Q: Which surface of the target does this binder cover? The target is a Mut7-C RNAse domain-containing protein from Roseivirga, possibly just one domain of it, and the binder is an antibody Fv.

Target: MRCSSGKIQYDSQQLAEDALIDQHIYKGFAEHQGPQNVYECRDCGYWHMTSKNAERLPRLQEMIDSGEMRKKQQASQWERRF

Starting design: VH: DVQLQESGPGLVKPSQSLSLTCSVTGYSIDDDFYWSWIRQFPGNKLEWMGYIYDGEVLGFNPSLKSRFSITRDTSKNQFFLKLNSVTTEDTATYYCTRDADFLDLADFWGQGTSVTVSS VL: DIQLTQTTSSLSASLGDRVTISCRASQDIFAYLNWYQQKPDGTVKLLIYYTNKLESGVPSRFTASGSGRDYSLAISNLEQEDIATYFCQQYLGLLLTFGGGTKLEIK

The two are predicted to dock like this:
Amino acid sequence: MRCSSGKIQYDSQQLAEDALIDQHIYKGFAEHQGPQNVYECRDCGYWHMTSKNAERLPRLQEMIDSGEMRKKQQASQWERRF
Amino acid sequence: DVQLQESGPGLVKPSQSLSLTCSVTGYSIDDDFYWSWIRQFPGNKLEWMGYIYDGEVLGFNPSLKSRFSITRDTSKNQFFLKLNSVTTEDTATYYCTRDADFLDLADFWGQGTSVTVSS
Amino acid sequence: DIQLTQTTSSLSASLGDRVTISCRASQDIFAYLNWYQQKPDGTVKLLIYYTNKLESGVPSRFTASGSGRDYSLAISNLEQEDIATYFCQQYLGLLLTFGGGTKLEIK
Repeated sequence: MRCSSGKIQYDSQQLAEDALIDQHIYKGFAEHQGPQNVYECRDCGYWHMTSKNAERLPRLQEMIDSGEMRKKQQASQWERRF
Repeated sequence: DVQLQESGPGLVKPSQSLSLTCSVTGYSIDDDFYWSWIRQFPGNKLEWMGYIYDGEVLGFNPSLKSRFSITRDTSKNQFFLKLNSVTTEDTATYYCTRDADFLDLADFWGQGTSVTVSS
Repeated sequence: DIQLTQTTSSLSASLGDRVTISCRASQDIFAYLNWYQQKPDGTVKLLIYYTNKLESGVPSRFTASGSGRDYSLAISNLEQEDIATYFCQQYLGLLLTFGGGTKLEIK
């Protein structure tokens, strides 16, 4: 089900965070592109992803800083080419 | 309510450029959603062409190579398709879509506009 | 490229029937799969997202399931308004692809 805002409803913070990480890996976002964090919506009570006015999710920042995000993105892009 | 409407010429000659406009009402194209072009060939095959987020093309179908571009005008709440060097194989119905919440779920589609590439 | 195969290109069924439409991916797509309905007049609607989540306004007689490479859409208690072509679409990667479609007709 989707929120009246048009955003996807995630049942938990962890599910929203996992989806956010997957999107960065598979879409190949640059560091400041795409969703940056998750939040609990006061209107619907579920979790959403956002790129607006968001401090970056620590998990995402750690993956960027360690180079893991770039490695996973490269592996994913190689698969898309074939 | 969110509404999308394609507009542009229905007939284009080979080797020319195809230009289409998607006019959006009920939602700002400068928000957290992707804005895409999808086409449907005779015989029903759907092909995603590409999408734009925050003024940048994030991805496009490599079969289109350098022929394809998407741009936007946020003051008019419109985004545009340009496809260069068309051939009869580009004959299709062209749809614009809003893709929800970073997930490429096309939750609103335009009516579609038929484009024929013919001499 | 991730290819989606809908092996059945057209179906014919009776009002009140239950039908199942299959979609098979060329690789694991981790539930990143949507279903769309295209009416005969060309209008397209999102039906199902993330394998089995029902879009707002879609009747509960539409259900879906799947995992890995194998996904399906089921329509129970078929109604005249269900005459349409149904497409699966994956969104795991940057290159989005659609199945070939399954046209549903009611006898």

A: It covers the N-terminal loop, a helix and part of a strand, where basic side chains lie among hydrophobic ones. All structures and binding effects here come from computed models of the complex, not from measurements. Numbering runs sequentially along each chain. Binder residues are marked VH or VL, and the rest belong to the target.

Q: Each trial is compared with the best design so far, the reference. What does the swap VH L103I do?

A: It is predicted to be harmless, with no gain, so the reference stays. This CDR-H3 leucine rests against I8 and Q23, while isoleucine meets K27 instead. VH D32 gains contacts with T50 and S51, but VH D101 loses its salt bridge to K7, so the changes may roughly cancel.

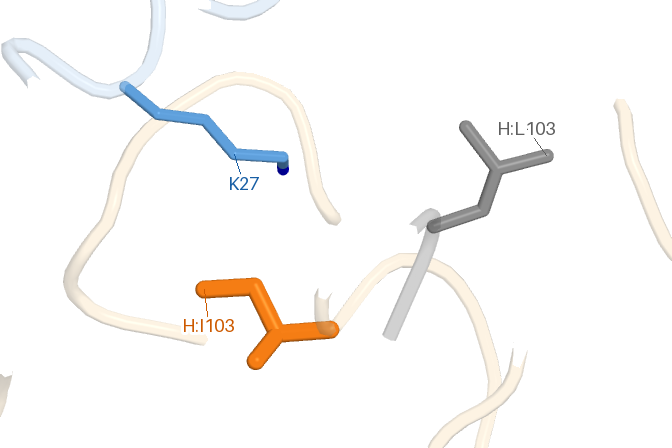
VH L103I beside target K27, with the old side chain in gray laid onto the new pose, the new one in orange and the target in blue. Dashes in these pictures mark polar contacts in a single prediction; a bond that most other predictions lack is treated as absent in the text.

Q: What about VH Y34N, in CDR-H1?

A: The design is predicted to bind more tightly and becomes the reference. The tyrosine only grazes F29, and asparagine has no stable target contact. Elsewhere, VH D104 and VH L105 settle against I8, and VH D104 hydrogen-bonds to Q23, although salt bridges to K7 are lost. The benefit looks indirect: a smaller side chain may let CDR-H3 sit differently.

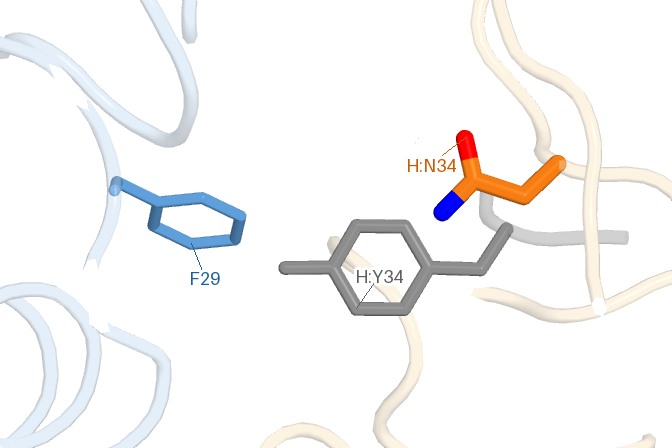
VH Y34N with target F29.

Q: And VH D101Y together with VL Y49W?

A: That pair is predicted to be very harmful and is dropped. In the reference, VH D101 touches K7 and I8 and hydrogen-bonds to the I8 backbone, while the framework residue VL Y49 lies against R2 and I8 and hydrogen-bonds to Q9. The variant cannot be placed reliably, so its contacts are unknown. Larger rings may crowd this loop, but neither swap can be blamed individually.

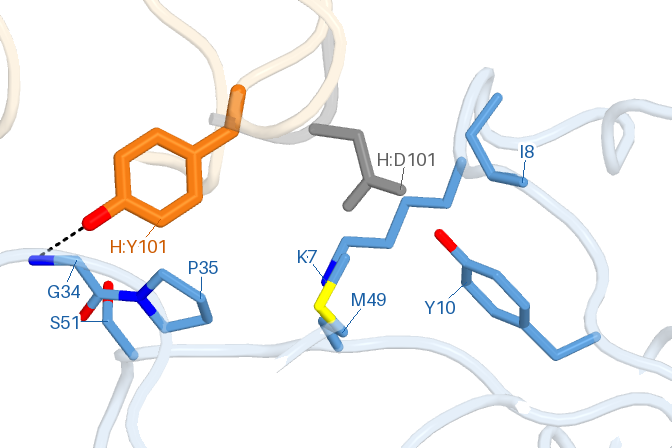
VH D101Y with target K7, I8, Y10, P35, M49 and S51.

Q: How does VH F33W fare?

A: Predicted binding is about unchanged, and the swap is left behind. Either ring lies against G6, so the larger one finds no new partner. The VH L103 backbone gains a hydrogen bond to K27, while VH D101 loses its packing against K7 and VL S56 its bond to the R2 backbone.

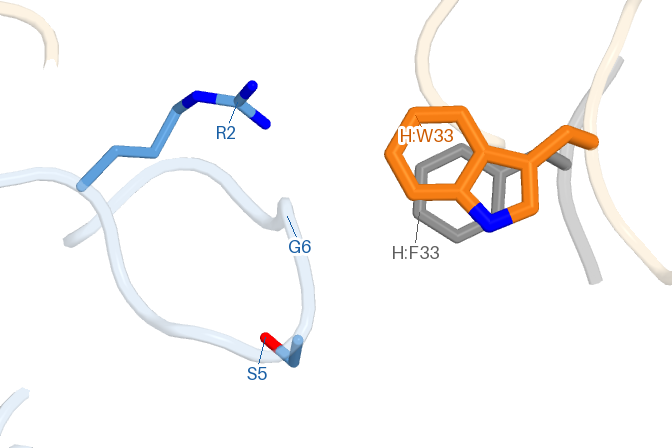
VH F33W near target R2, S5 and G6.

Q: What happens with VH F33L plus VH Y53K?

A: Together they are predicted to be helpful, and both enter the reference. Leucine gives up the ring's packing on G6 and only brushes S5, G6 and K7. In CDR-H2, lysine skims S51 much as tyrosine does. VH D101 and VL Y50 also lose packing against I8. These contacts don't explain the gain, and neither swap is tested alone.

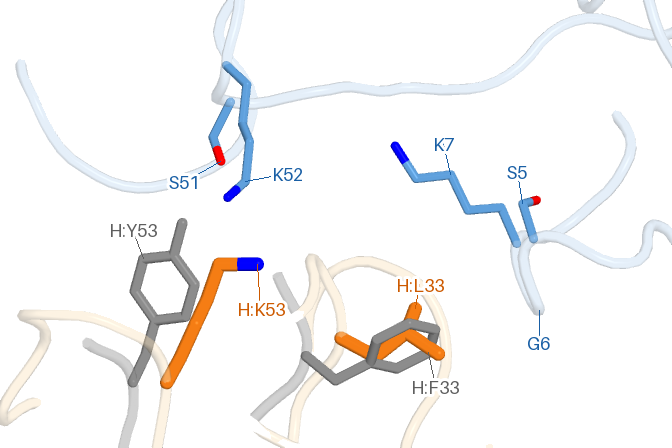
VH F33L and VH Y53K with target S5, G6, K7, S51 and K52.

Q: What does VH A100Q do in CDR-H3?

A: This variant is predicted to bind much more weakly, so it is set aside. Alanine hardly reaches R2, G6 and K7, whereas glutamine hydrogen-bonds to the G6 backbone and presses on K7. Meanwhile VL E55 loses its packing against R2. The longer side chain may fit awkwardly in this version of the loop; an added hydrogen bond does not guarantee a better interface.

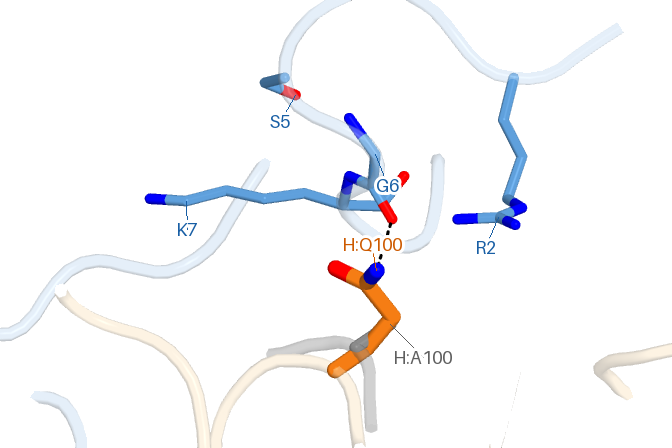
VH A100Q beside target R2, S5, G6 and K7.

Q: And VL L94F, in CDR-L3?

A: It is predicted to be harmless, and the reference is unchanged. Leucine and phenylalanine both lean on K27, and no other contact changes. The hydrocarbon stretch of that lysine seems to accept either.

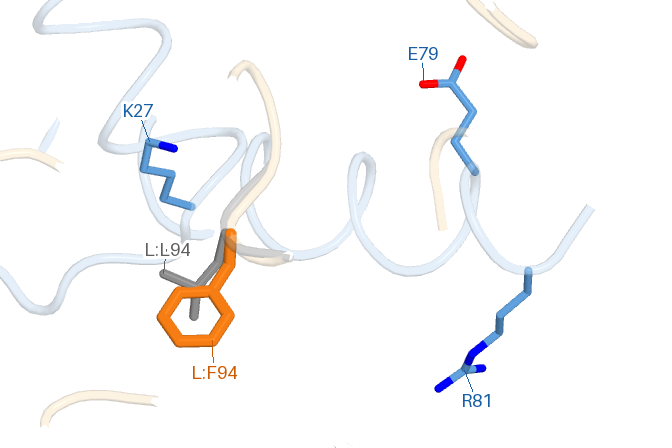
VL L94F with target K27, E79 and R81.

Q: How about the same exchange in CDR-H3, VH L105F?

A: Here it is predicted to be harmful, and leucine stays. Both side chains contact R2 and I8, but with phenylalanine, VL E55 no longer lies against R2. The rigid ring may disturb how that arginine sits between VH and VL.

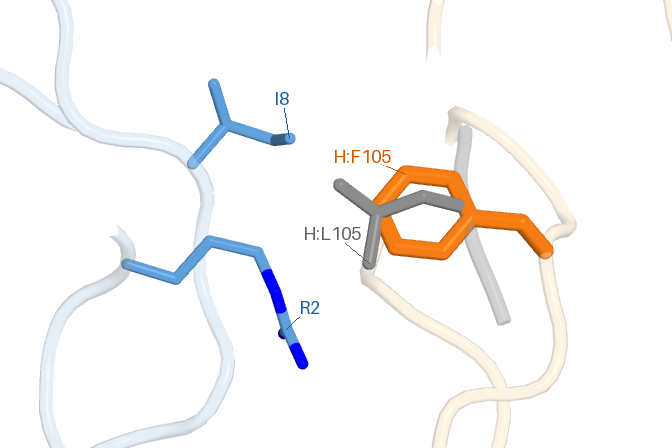
VH L105F beside target R2 and I8.

Q: What comes of combining VH D99M with VH A100Q?

A: The combination is predicted to bind more tightly and becomes the reference. Neither aspartate nor methionine at VH 99 holds a target contact, and the glutamine now rests on G6, which alanine scarcely reaches. VL Y50 regains I8, VL K53 meets Q9, and VL L54 forms a backbone-to-backbone hydrogen bond with M1. Since VH A100Q alone is predicted to be very harmful, methionine makes the difference in this pairing, perhaps by reshaping CDR-H3. Its effect without the glutamine is unknown.

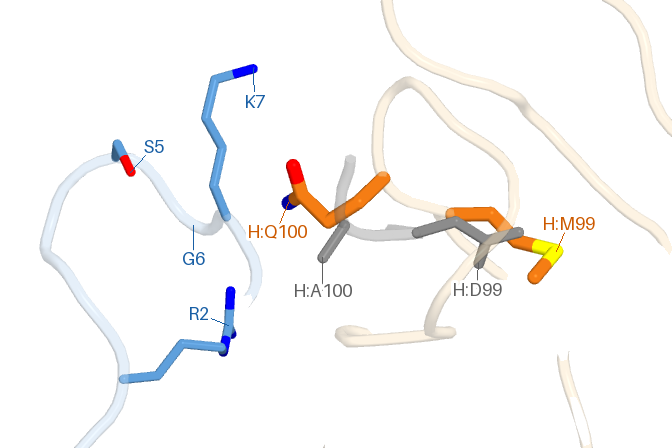
VH D99M and VH A100Q with target R2, S5, G6 and K7.

Q: What is the result of VH D104L?

A: It is predicted to be strongly harmful and is not kept. Leucine retains the aspartate's contact with I8 and adds Q23. However, the reference's salt bridges from VH D32 to K52 and from VH D101 to K7 disappear, as does the VH L103 backbone bond to K27. Aspartate may support a loop arrangement suited to this basic surface.

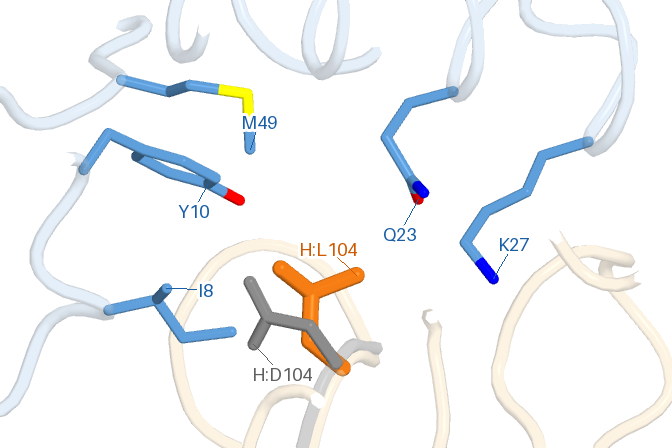
VH D104L among target I8, Y10, Q23, K27 and M49.

Q: And VH D101E?

A: The design is predicted to bind more weakly, so aspartate remains. Glutamate hydrogen-bonds to S51 instead of pairing with K7, and the binder shifts. VH D54 gains a salt bridge to K52, but VH Q100, VH L103 and VH D104 lose their contacts with G6, K27 and I8, respectively. The charge is the same, so side-chain length appears to matter.

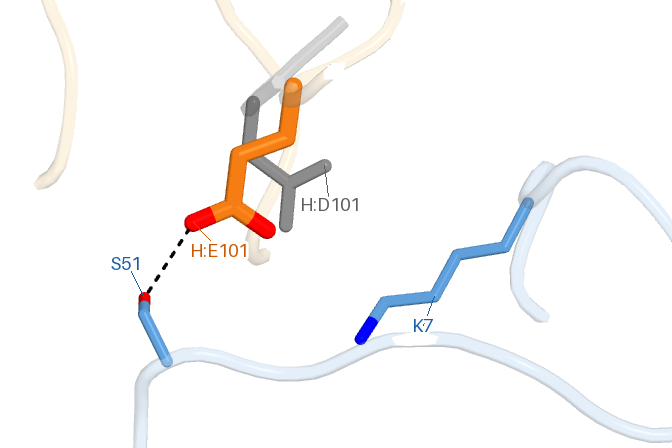
VH D101E with target K7 and S51.

Q: How do VL S56P and VL L94I fare together?

A: They are predicted to be very harmful, and neither is carried forward. Proline sits against M1 and R2, which serine only grazes, but isoleucine loses the leucine's hold on K27 and F82. The VL L54 backbone bond to M1 also goes. Proline might constrain CDR-L2, or isoleucine's branching might suit CDR-L3 poorly; this trial cannot separate them.

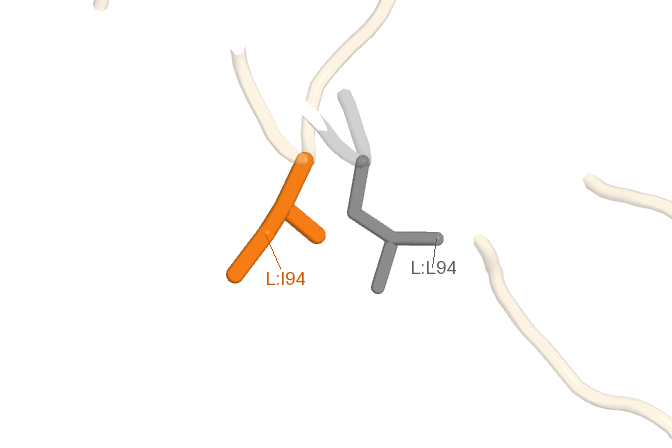
VL L94I, with the old binder laid onto the new pose and no target residue close enough to draw.

Q: What about VH G55D with VL Y91D?

A: The pair is predicted to be harmless, leaving the reference in place. VH 55 has no lasting target contact either way. At VL 91, aspartate loses the ring's contact with I8 but keeps the backbone hydrogen bond to K27. The binder shifts, and new contacts from VH Y27 to S5 and from VH D32 to K7 may offset losses in CDR-H3.

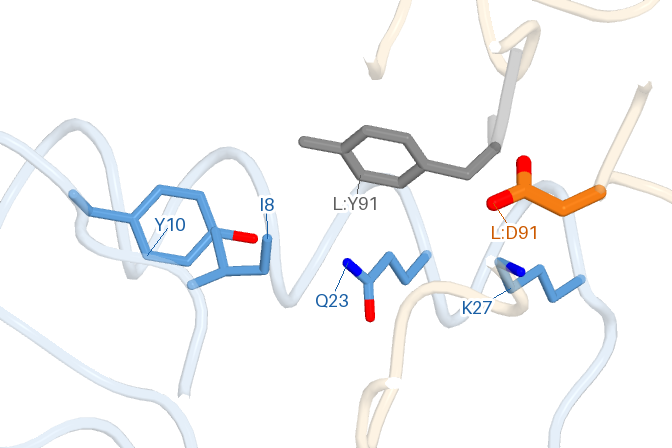
VL Y91D with target I8, Y10, Q23 and K27.

Q: What if VH D104L comes with VL G93S?

A: That design is predicted to bind far more weakly and is discarded. The pose moves and neither new residue engages the target steadily, so VH 104 loses I8 and VL 93 loses its backbone bond to K27. VH L105 also leaves R2. VH D104L carries a large predicted penalty alone, so the serine's share is unclear.

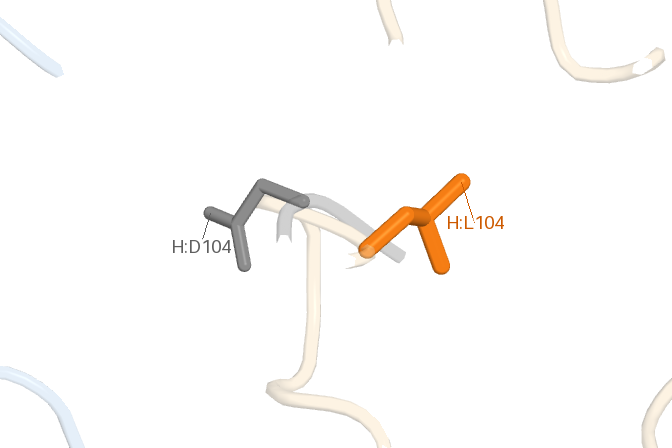
VH D104L, with the old binder overlaid on the new pose and no target residue near enough to show.

Q: And VL L54I with VL G93R?

A: These swaps are predicted to be harmful, and the reference stands. Isoleucine loses the backbone bond to M1. Where glycine bonds to K27 through its backbone, arginine touches K27 and hydrogen-bonds to the Y26 and K27 backbones, but brings its positive charge near R80. The binder shifts, and VH D101 loses its salt bridge to K7. Repulsion may contribute, though neither swap is isolated.

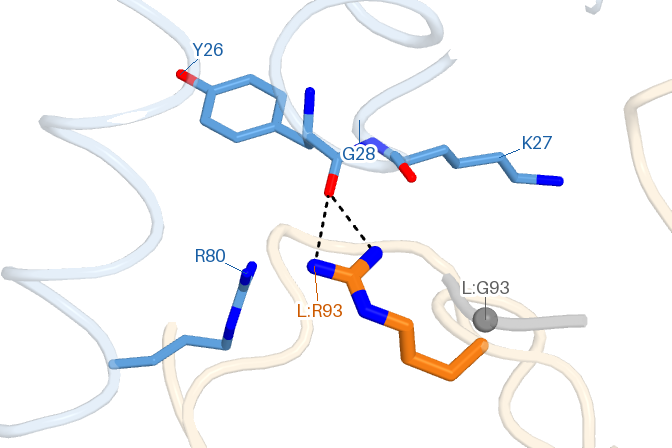
VL G93R with target Y26, K27, G28 and R80, the old binder laid onto the new pose.

Q: Which design is best overall?

A: The one carrying VH F33L, VH Y34N, VH Y53K, VH D99M and VH A100Q, with VL unchanged. It is predicted to bind much more tightly than the start, and its interface is modelled with confidence.

Final design: VH: DVQLQESGPGLVKPSQSLSLTCSVTGYSIDDDLNWSWIRQFPGNKLEWMGYIKDGEVLGFNPSLKSRFSITRDTSKNQFFLKLNSVTTEDTATYYCTRMQDFLDLADFWGQGTSVTVSS VL: DIQLTQTTSSLSASLGDRVTISCRASQDIFAYLNWYQQKPDGTVKLLIYYTNKLESGVPSRFTASGSGRDYSLAISNLEQEDIATYFCQQYLGLLLTFGGGTKLEIK

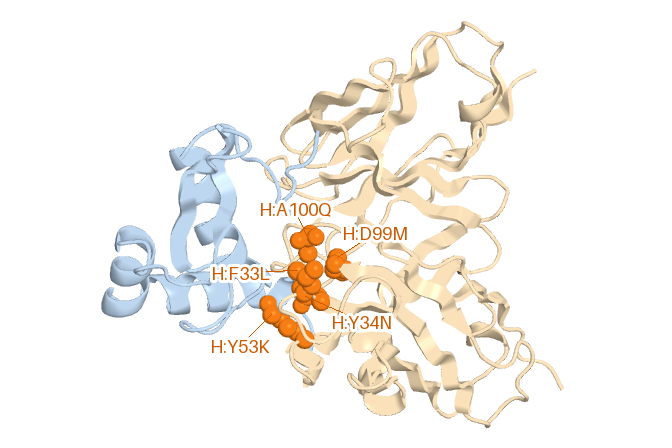
The whole final complex, with the target in pale blue, the binder in pale orange and the side chains that differ from the start as orange spheres.

Q: What does this target want from a binder?

A: The predictions favor acidic side chains facing its basic ones: VH D32 at K52, VH D101 at K7, and VH D107 and VL E55 at R2. They also favor hydrophobic and aromatic cover, with VH L105, VL Y49 and VL Y50 around I8, and leucine or phenylalanine at VL 94 against K27. Backbone groups in both CDR3 loops hydrogen-bond to that lysine. VH F102 lies across P35 and M49, and VL F30 and VL L92 cover Y26, though no swap tests these.

The predictions argue against lengthening VH D101, making VH D104 hydrophobic or enlarging VH L105. Replacing VL G93 also looks risky, on the evidence of paired swaps only. The predicted gains come from positions with little or no direct contact, so they favor keeping the central contacts and adjusting their neighbours, with glutamine at VH 100 accompanied by methionine at VH 99.